Student: A tryptophan stands out on one helix of this site, near an exposed strand. The target is a DUF4275 family protein from Capnocytophaga: MAKKKRTWTSLRTEIAQLVVQLQISSEDFRPLGIDEWKVVETQIYKTFCKHQRGRYYWLWEDFSQEVVAFVPPHNPENYLTELIDAQEEIFFIFTESQNDKFWFYEGRITPVLSLIGELRHYDEFYFVSKKYEWLIAINHHDALIATGSKTEALKSIIS

The starting design is a 64-residue minibinder: MPDEDGFLVEITPLPDDNVFAVRVLDFESGEPSPFIVVAPSMSAAFDLIAERIKEVREERRRRR

The predicted pose of the binder on its target:
Amino acid sequence: MAKKKRTWTSLRTEIAQLVVQLQISSEDFRPLGIDEWKVVETQIYKTFCKHQRGRYYWLWEDFSQEVVAFVPPHNPENYLTELIDAQEEIFFIFTESQNDKFWFYEGRITPVLSLIGELRHYDEFYFVSKKYEWLIAINHHDALIATGSKTEALKSIIS
Amino acid sequence: MPDEDGFLVEITPLPDDNVFAVRVLDFESGEPSPFIVVAPSMSAAFDLIAERIKEVREERRRRR
């Protein structure tokens, strides 16, 4: 049975509620401020996308580099700890498909997996190196999509 | 193999033609899938991938 949310509840509000319910520390996962997320967004478009526009609601649609994807039988988020080092600080982008909104966060991957599991049915996720060396997405097809330096890592975990 | 119904996909942009080359690997066979197509967008590519995966899963269900 698909999990549904009321259309007037924002994704940012739902994330905040889930962070409390799942007891995710702000040391492990926290929102970016307004001056921070604009810089991150600009760098993502510059590094990974064909078009240098300020936003695109399906970033994976606009990737300019080679892409490797993996469509698992279920729970694509369970592969993220094999791709992303547990100690690495990264950017998270959570997308609200109905509102064309990107919400930017930073932190570590392992504590956030339960949050991703609660949201994955209707939301898309991006995980980005703070050095902009790689980007991993989970899109609305439940595909794990890698571009940049993690394309070979993704191939390796399923070989 | 970690997944019985998992599918690896390689997508290579062909910027001169403004299309994408899509190659789907079927790990059950141990060989590269013969499914190689050209798509005009990433969204179209994933639609074609989804159709192929549905076909393979239906075929596997009939065998099992």
């Amino acid at each position: 049975m698909a999990k549904k949310k009321r259309t007037w509840t924002s994704l940012r509000t739902e994330i905040a509620q889930l962070v409390v319910q799942l007891q995710i520390s702000s040391e492990d996962f926290r929102p970016l401020g307004i001056d921070e997320w604009k810089v991150v967004e600009t760098q993502i478009y510059k590094t990974f996308c064909k078009h240098q526009r300020g936003r695109y609601y399906w970033l994976w649609e606009d990737f300019s580099q080679e892409v490797v994807a993996f469509v698992p039988p279920h729970n694509p988020e369970n592969y993220l700890t094999e791709l992303i080092d547990a100690q690495e600080e990264i950017f998270f982008i959570f997308t609200e498909s109905q509102n064309d909104k990107f919400w930017f966060y930073e932190g570590r991957i392992t504590p956030v997996l339960s949050l991703i599991g609660e949201l994955r049915h209707y939301d898309e996720f991006y995980f980005v190196s703070k050095k902009y060396e790689w980007l991993i997405a989970i899109n609305h097809h439940d595909a794990l999509i890698a571009t940049g330096s993690k394309t070979e890592a993704l191939k390796s975990i399923i070989s | 193999m970690p997944d019985e119904d998992g599918f690896l996909v390689e997508i290579t942009p062909l910027p001169d033609d403004n299309v994408f080359a899509v190659r789907v690997l079927d790990f059950e066979s141990g060989e590269p899938s013969p499914f190689i197509v050209v798509a005009p967008s990433m969204s179209a590519a994933f639609d074609l991938i989804a159709e192929r995966i549905k076909e393979v899963r239906e075929e596997r269900r009939r065998r099992r």

How do they meet?

Tutor: Every structure and outcome here is computed, not measured. That tryptophan is the target's W60, and the binder's helix lies against it. The binder's first strand pairs with the target's strand through backbone hydrogen bonds to V67, A69 and V71. Each mutant is compared with its parent, the best design so far.

Student: What does M to E at position 42 do?

Tutor: It is predicted to be severely damaging. The binder's M42 rests against the target's W60, E61 and V67, while the mutant has no reliable placement. Glutamate probably suffers from putting a charge on a greasy patch beside another acid.

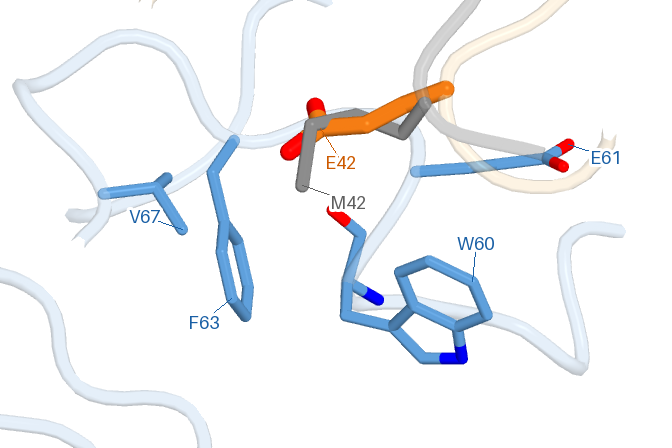
M to E at position 42 near the target's W60, E61, F63 and V67, with the old side chain gray, the new one orange and target residues blue. In every panel, a dashed line is a polar contact in that particular model; the text follows the consensus of the predictions, so the two can differ.

Student: And I to Y at position 11 with F to V at position 27?

Tutor: That mutant ranks worse. In the parent, I11 pairs with and packs against the target's V67, and F27 covers the target's I158. Tyrosine may crowd the strand, or valine may fall short, but the docking is too uncertain to tell.

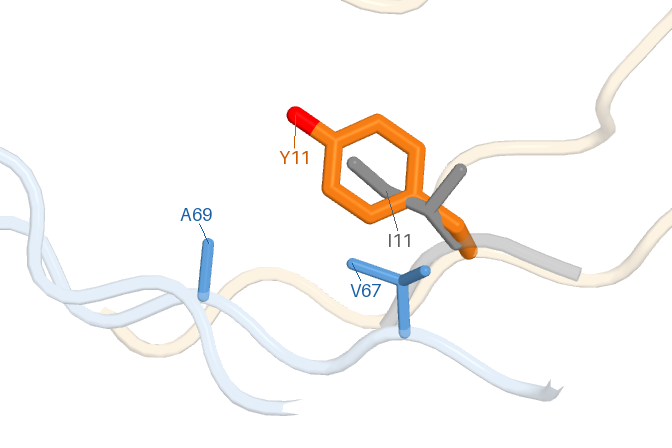
I to Y at position 11, beside the target's V67 and A69.

Student: What about F to L at position 7 with F to H at position 46?

Tutor: A large predicted loss, with no trustworthy pose. The binder's F7 bonds to the target's V71 through its backbone, which leucine could also do. The binder's F46 contacts the target's W60, A69, H141, A143 and I145. I suspect polar histidine suits that mostly nonpolar pocket poorly, though neither mutation is isolated.

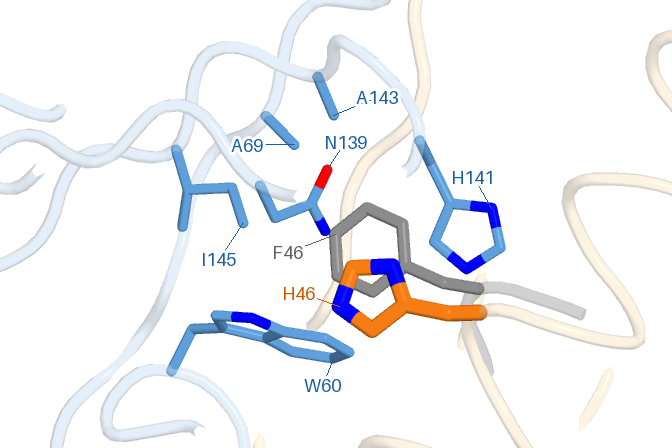
F to H at position 46, overlaid on the parent's pose, with the target's W60, A69, H141, A143 and I145.

Student: How does T to F at position 12 fare with M to I at position 42?

Tutor: Predicted affinity is lower. The binder's T12 only grazes the target's E66, whereas M42 is well packed. Branched isoleucine may not fit where flexible methionine does, but the new pose is unsettled, and the phenylalanine could also be responsible.

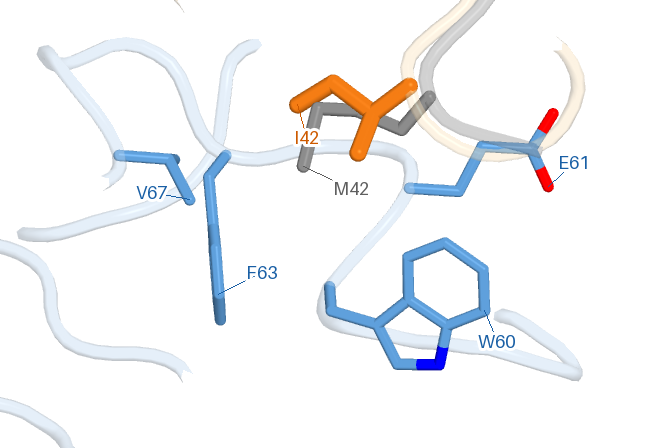
M to I at position 42, near the target's W60, E61, F63 and V67.

Student: And R to I at position 57?

Tutor: It is computed to be unfavorable. The binder's R57 merely brushes the target's P72 and P73, and the mutant lacks a dependable pose. Such faint contacts don't explain the result.

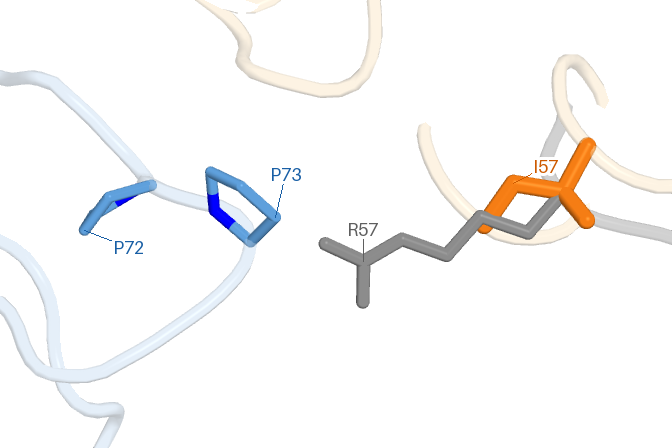
R to I at position 57, beside the target's P72 and P73.

Student: What of F to L at position 27 with S to L at position 43?

Tutor: This mutant ranks better and becomes the parent. The binder's L27 keeps the contact with the target's I158 and adds F70. Serine 43 had hydrogen-bonded to the target's E61 backbone; leucine instead packs against W58, W60 and E61. Covering those tryptophans plausibly outweighs the lost bond, though either leucine could supply the gain.

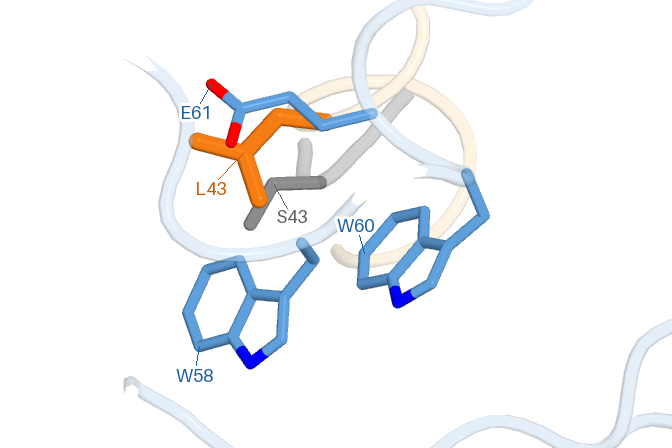
S to L at position 43, with the target's W58, W60 and E61.

Student: Suppose we make F to R at position 7 and P to K at position 13?

Tutor: Predicted affinity is far lower, and no convincing complex emerges. In the parent, F7 pairs with the target's V71, and P13 sits against its Q65 and E66. Flexible, charged residues at both ends might unsettle the binder's strand.

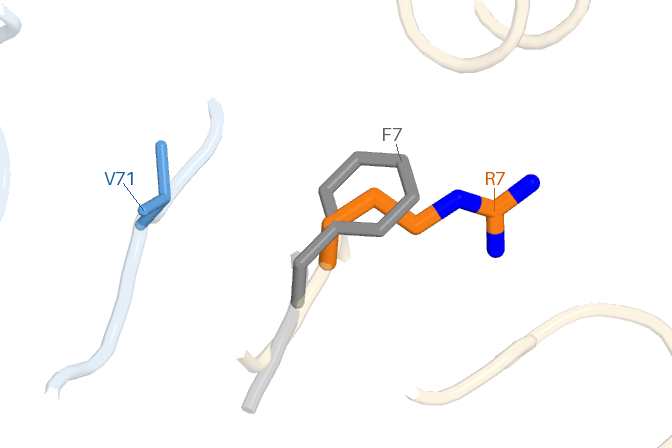
F to R at position 7, overlaid on the parent's pose, beside the target's V71.

Student: And L to A at position 27?

Tutor: A predicted loss. Alanine hardly reaches the target's F70 and I158, which leucine covers, and the binder's D3 loses contact with the target's F70 and P73. This single mutation suggests that position 27 needs some nonpolar bulk.

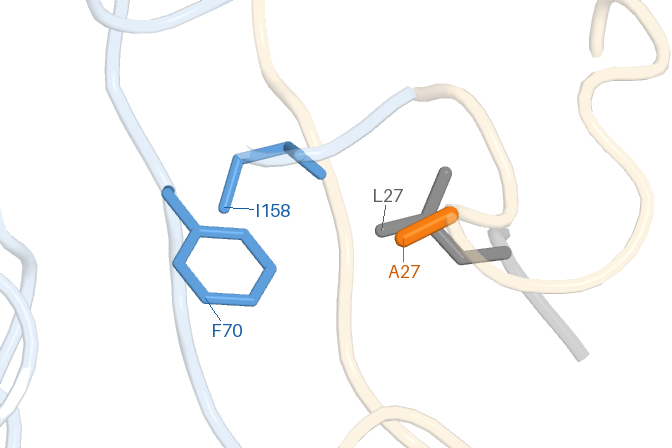
L to A at position 27, facing the target's F70 and I158.

Student: What happens with L to E at position 8 and I to F at position 11?

Tutor: The pair is computed to be strongly unfavorable. The parent's L8 leans on the target's K155, and its I11 on V67; the mutant cannot be placed with confidence. Glutamate might pair with lysine, but it gives up nonpolar surface, and phenylalanine may be too bulky.

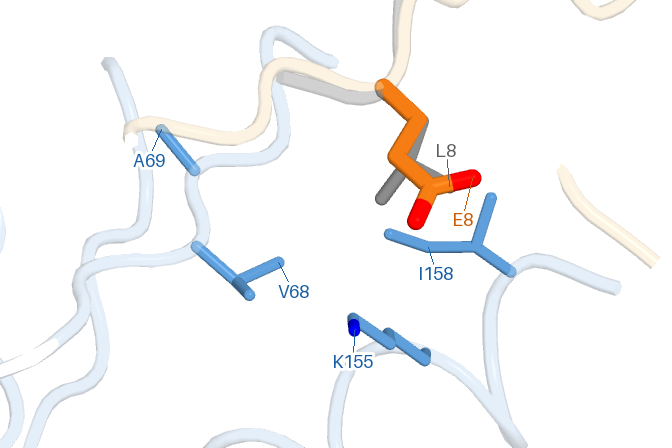
L to E at position 8, near the target's V68, A69, K155 and I158.

Student: How about F to L at position 46 with D to F at position 47?

Tutor: It ranks far worse. Leucine 46 keeps the target's W60 but loses A69 and I145. Aspartate 47 scarcely meets the target's H141, whereas phenylalanine there packs against W60, H140 and H141. Apparently a ring next door cannot make up for an underfilled pocket, though it could also do harm itself.

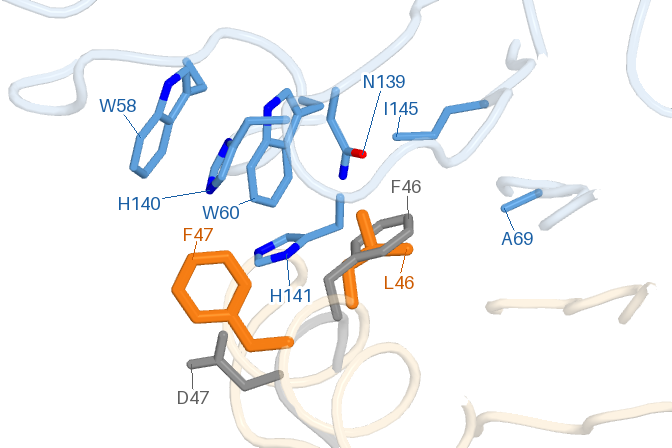
F to L at position 46 and D to F at position 47, with the target's W60, A69, H140, H141 and I145.

Student: And L to V at position 8 with D to T at position 47?

Tutor: That is predicted to be very damaging. The binder's residue 8 trades the target's K155 for I158, and residue 47 loses its light touch on the target's H141. The binder's D3 also lets go of the target's F70, P73 and Y79. Valine may be too short, but these modest shifts don't fully explain so large a drop.

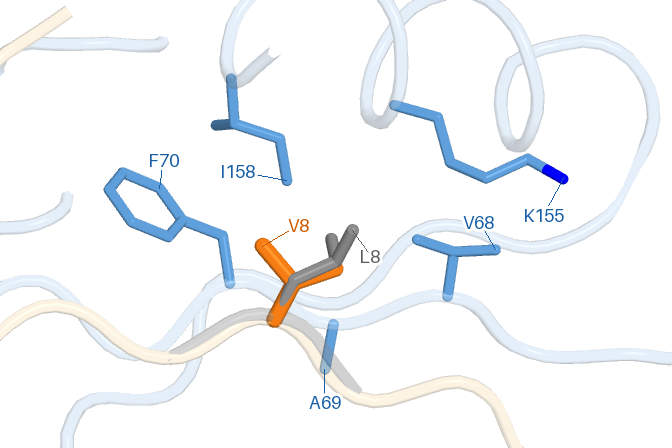
L to V at position 8, near the target's V68, F70, K155 and I158.

Student: What does M to F at position 42 do by itself?

Tutor: It brings a large predicted loss. The parent's methionine nestles among the target's W60, E61, F63 and V67, while the mutant finds no reliable pose. Being nonpolar is evidently not enough; a rigid ring probably fits less well than a chain that bends.

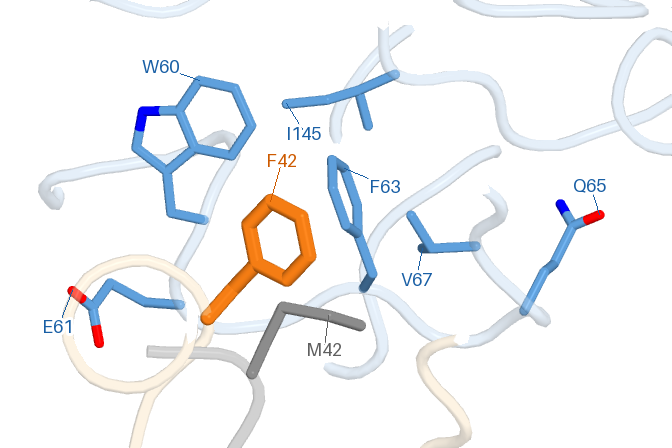
M to F at position 42, among the target's W60, E61, F63 and V67.

Student: And E to D at position 4?

Tutor: It is predicted to be advantageous, so D4 is carried forward. Glutamate has no lasting contact with the target, and aspartate only skims its P73. Meanwhile the binder's D3 loses its contacts, and the binder's E10 comes near the target's like-charged E66. None of this accounts for the gain.

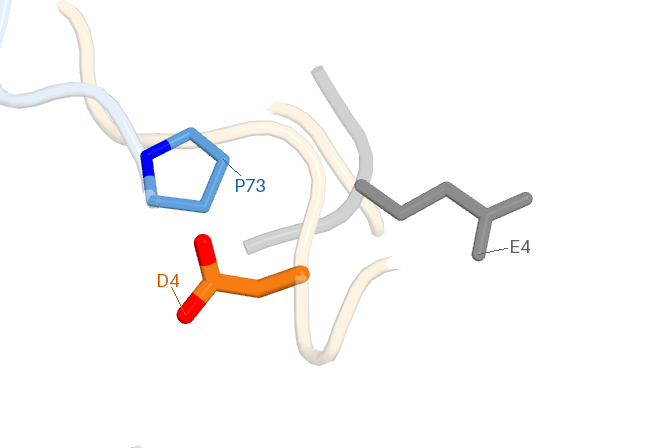
E to D at position 4, beside the target's P73.

Student: What about E to T at position 10 with M to F at position 42?

Tutor: This mutant ranks worse. Threonine gives up the binder's salt bridge to the target's K155, but packs against E66 without repelling it. Phenylalanine keeps methionine's neighbors and adds a backbone hydrogen bond to the target's E61. Even so, its poor showing alone makes it the likelier culprit.

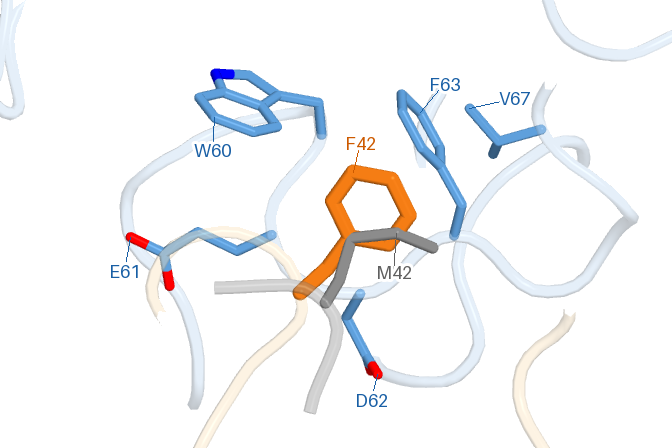
M to F at position 42, with the target's W60, E61, D62, F63 and V67.

Student: And L to F at position 8 with M to Y at position 42?

Tutor: Predicted affinity is much lower. Phenylalanine 8 adds the target's V68 to K155 and I158, but tyrosine 42 loses the target's F63. The binder's E10 salt bridge disappears, as does packing by its I11 and P13. The larger rings may be prying the strand out of position.

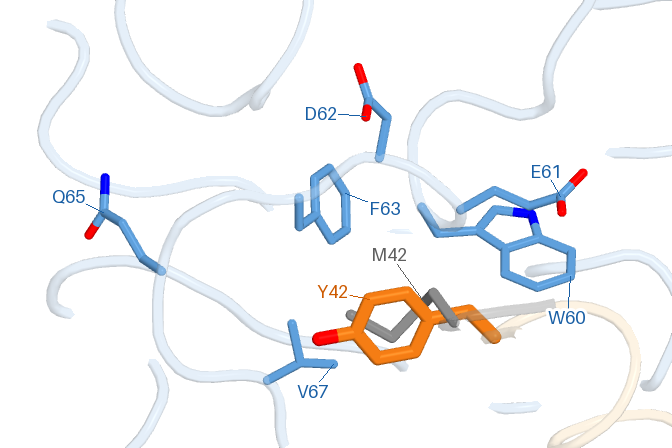
M to Y at position 42, near the target's W60, E61, F63 and V67.

Student: How does E to T at position 10 do with A to M at position 50?

Tutor: The pair is computed to be favorable, and both mutations are kept. Alanine 50 touches only the target's H141, while methionine also reaches V71, plausibly filling a gap. Threonine again trades the K155 salt bridge for packing on the target's E66, which now hydrogen-bonds to the binder's T12. The binder's L8 gains the target's V68 and F70, though its V9 and I11 lose some packing. The credit cannot be divided between the mutations.

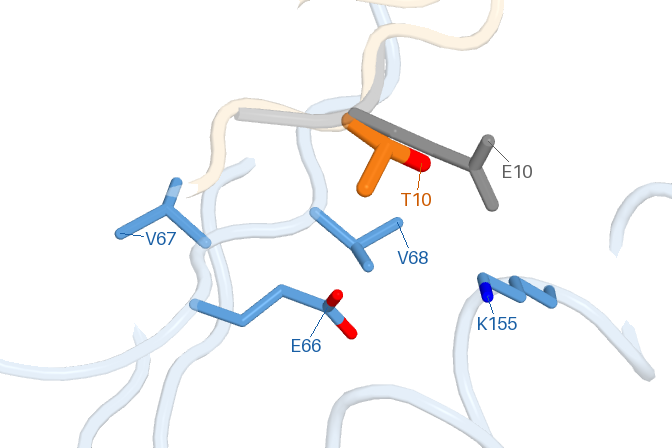
E to T at position 10, with the target's E66, V67, V68 and K155.

Student: Which design comes out best overall?

Tutor: That one, carrying D4, T10, L27, L43 and M50. It ranks far better than the start, with a confidently predicted interface. Its sequence is: MPDDDGFLVTITPLPDDNVFAVRVLDLESGEPSPFIVVAPSMLAAFDLIMERIKEVREERRRRR

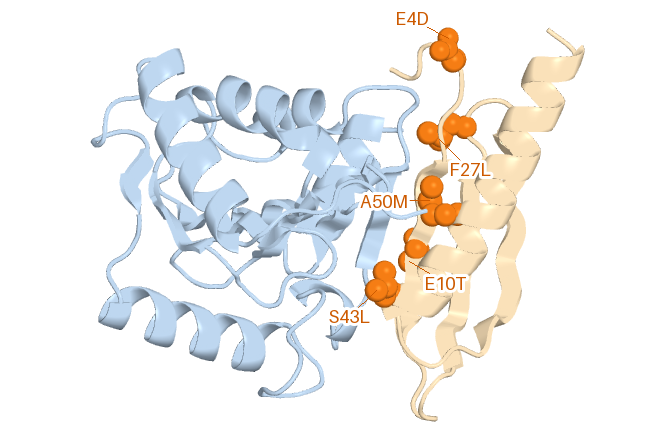
The final complex, with the target pale blue, the binder pale orange and side chains that differ from the start as orange spheres.

Student: So what does this target want from a binder?

Tutor: The predictions favor a strand whose positions 7, 9 and 11 pair with the target's V71, A69 and V67, backed by well-fitted nonpolar side chains. On the binder's helix, they favor flexible methionine at 42 against the target's F63 and V67, and phenylalanine at 46 in the pocket by W60. Leucine at 27 covers the target's F70 and I158, and leucine at 8 its V68, F70 and K155.

With support only from paired mutations, they also favor leucine at 43 over the target's tryptophans, methionine at 50 reaching V71, and uncharged threonine at 10 beside E66. Aspartate at 4 and arginine at 57 are preferred for unclear reasons.

The predictions argue against a charge or ring at binder position 42 and against trimming 27 to alanine. Less directly, they discourage smaller or polar residues at 46, aromatics at 11, and replacing the leucine at 8.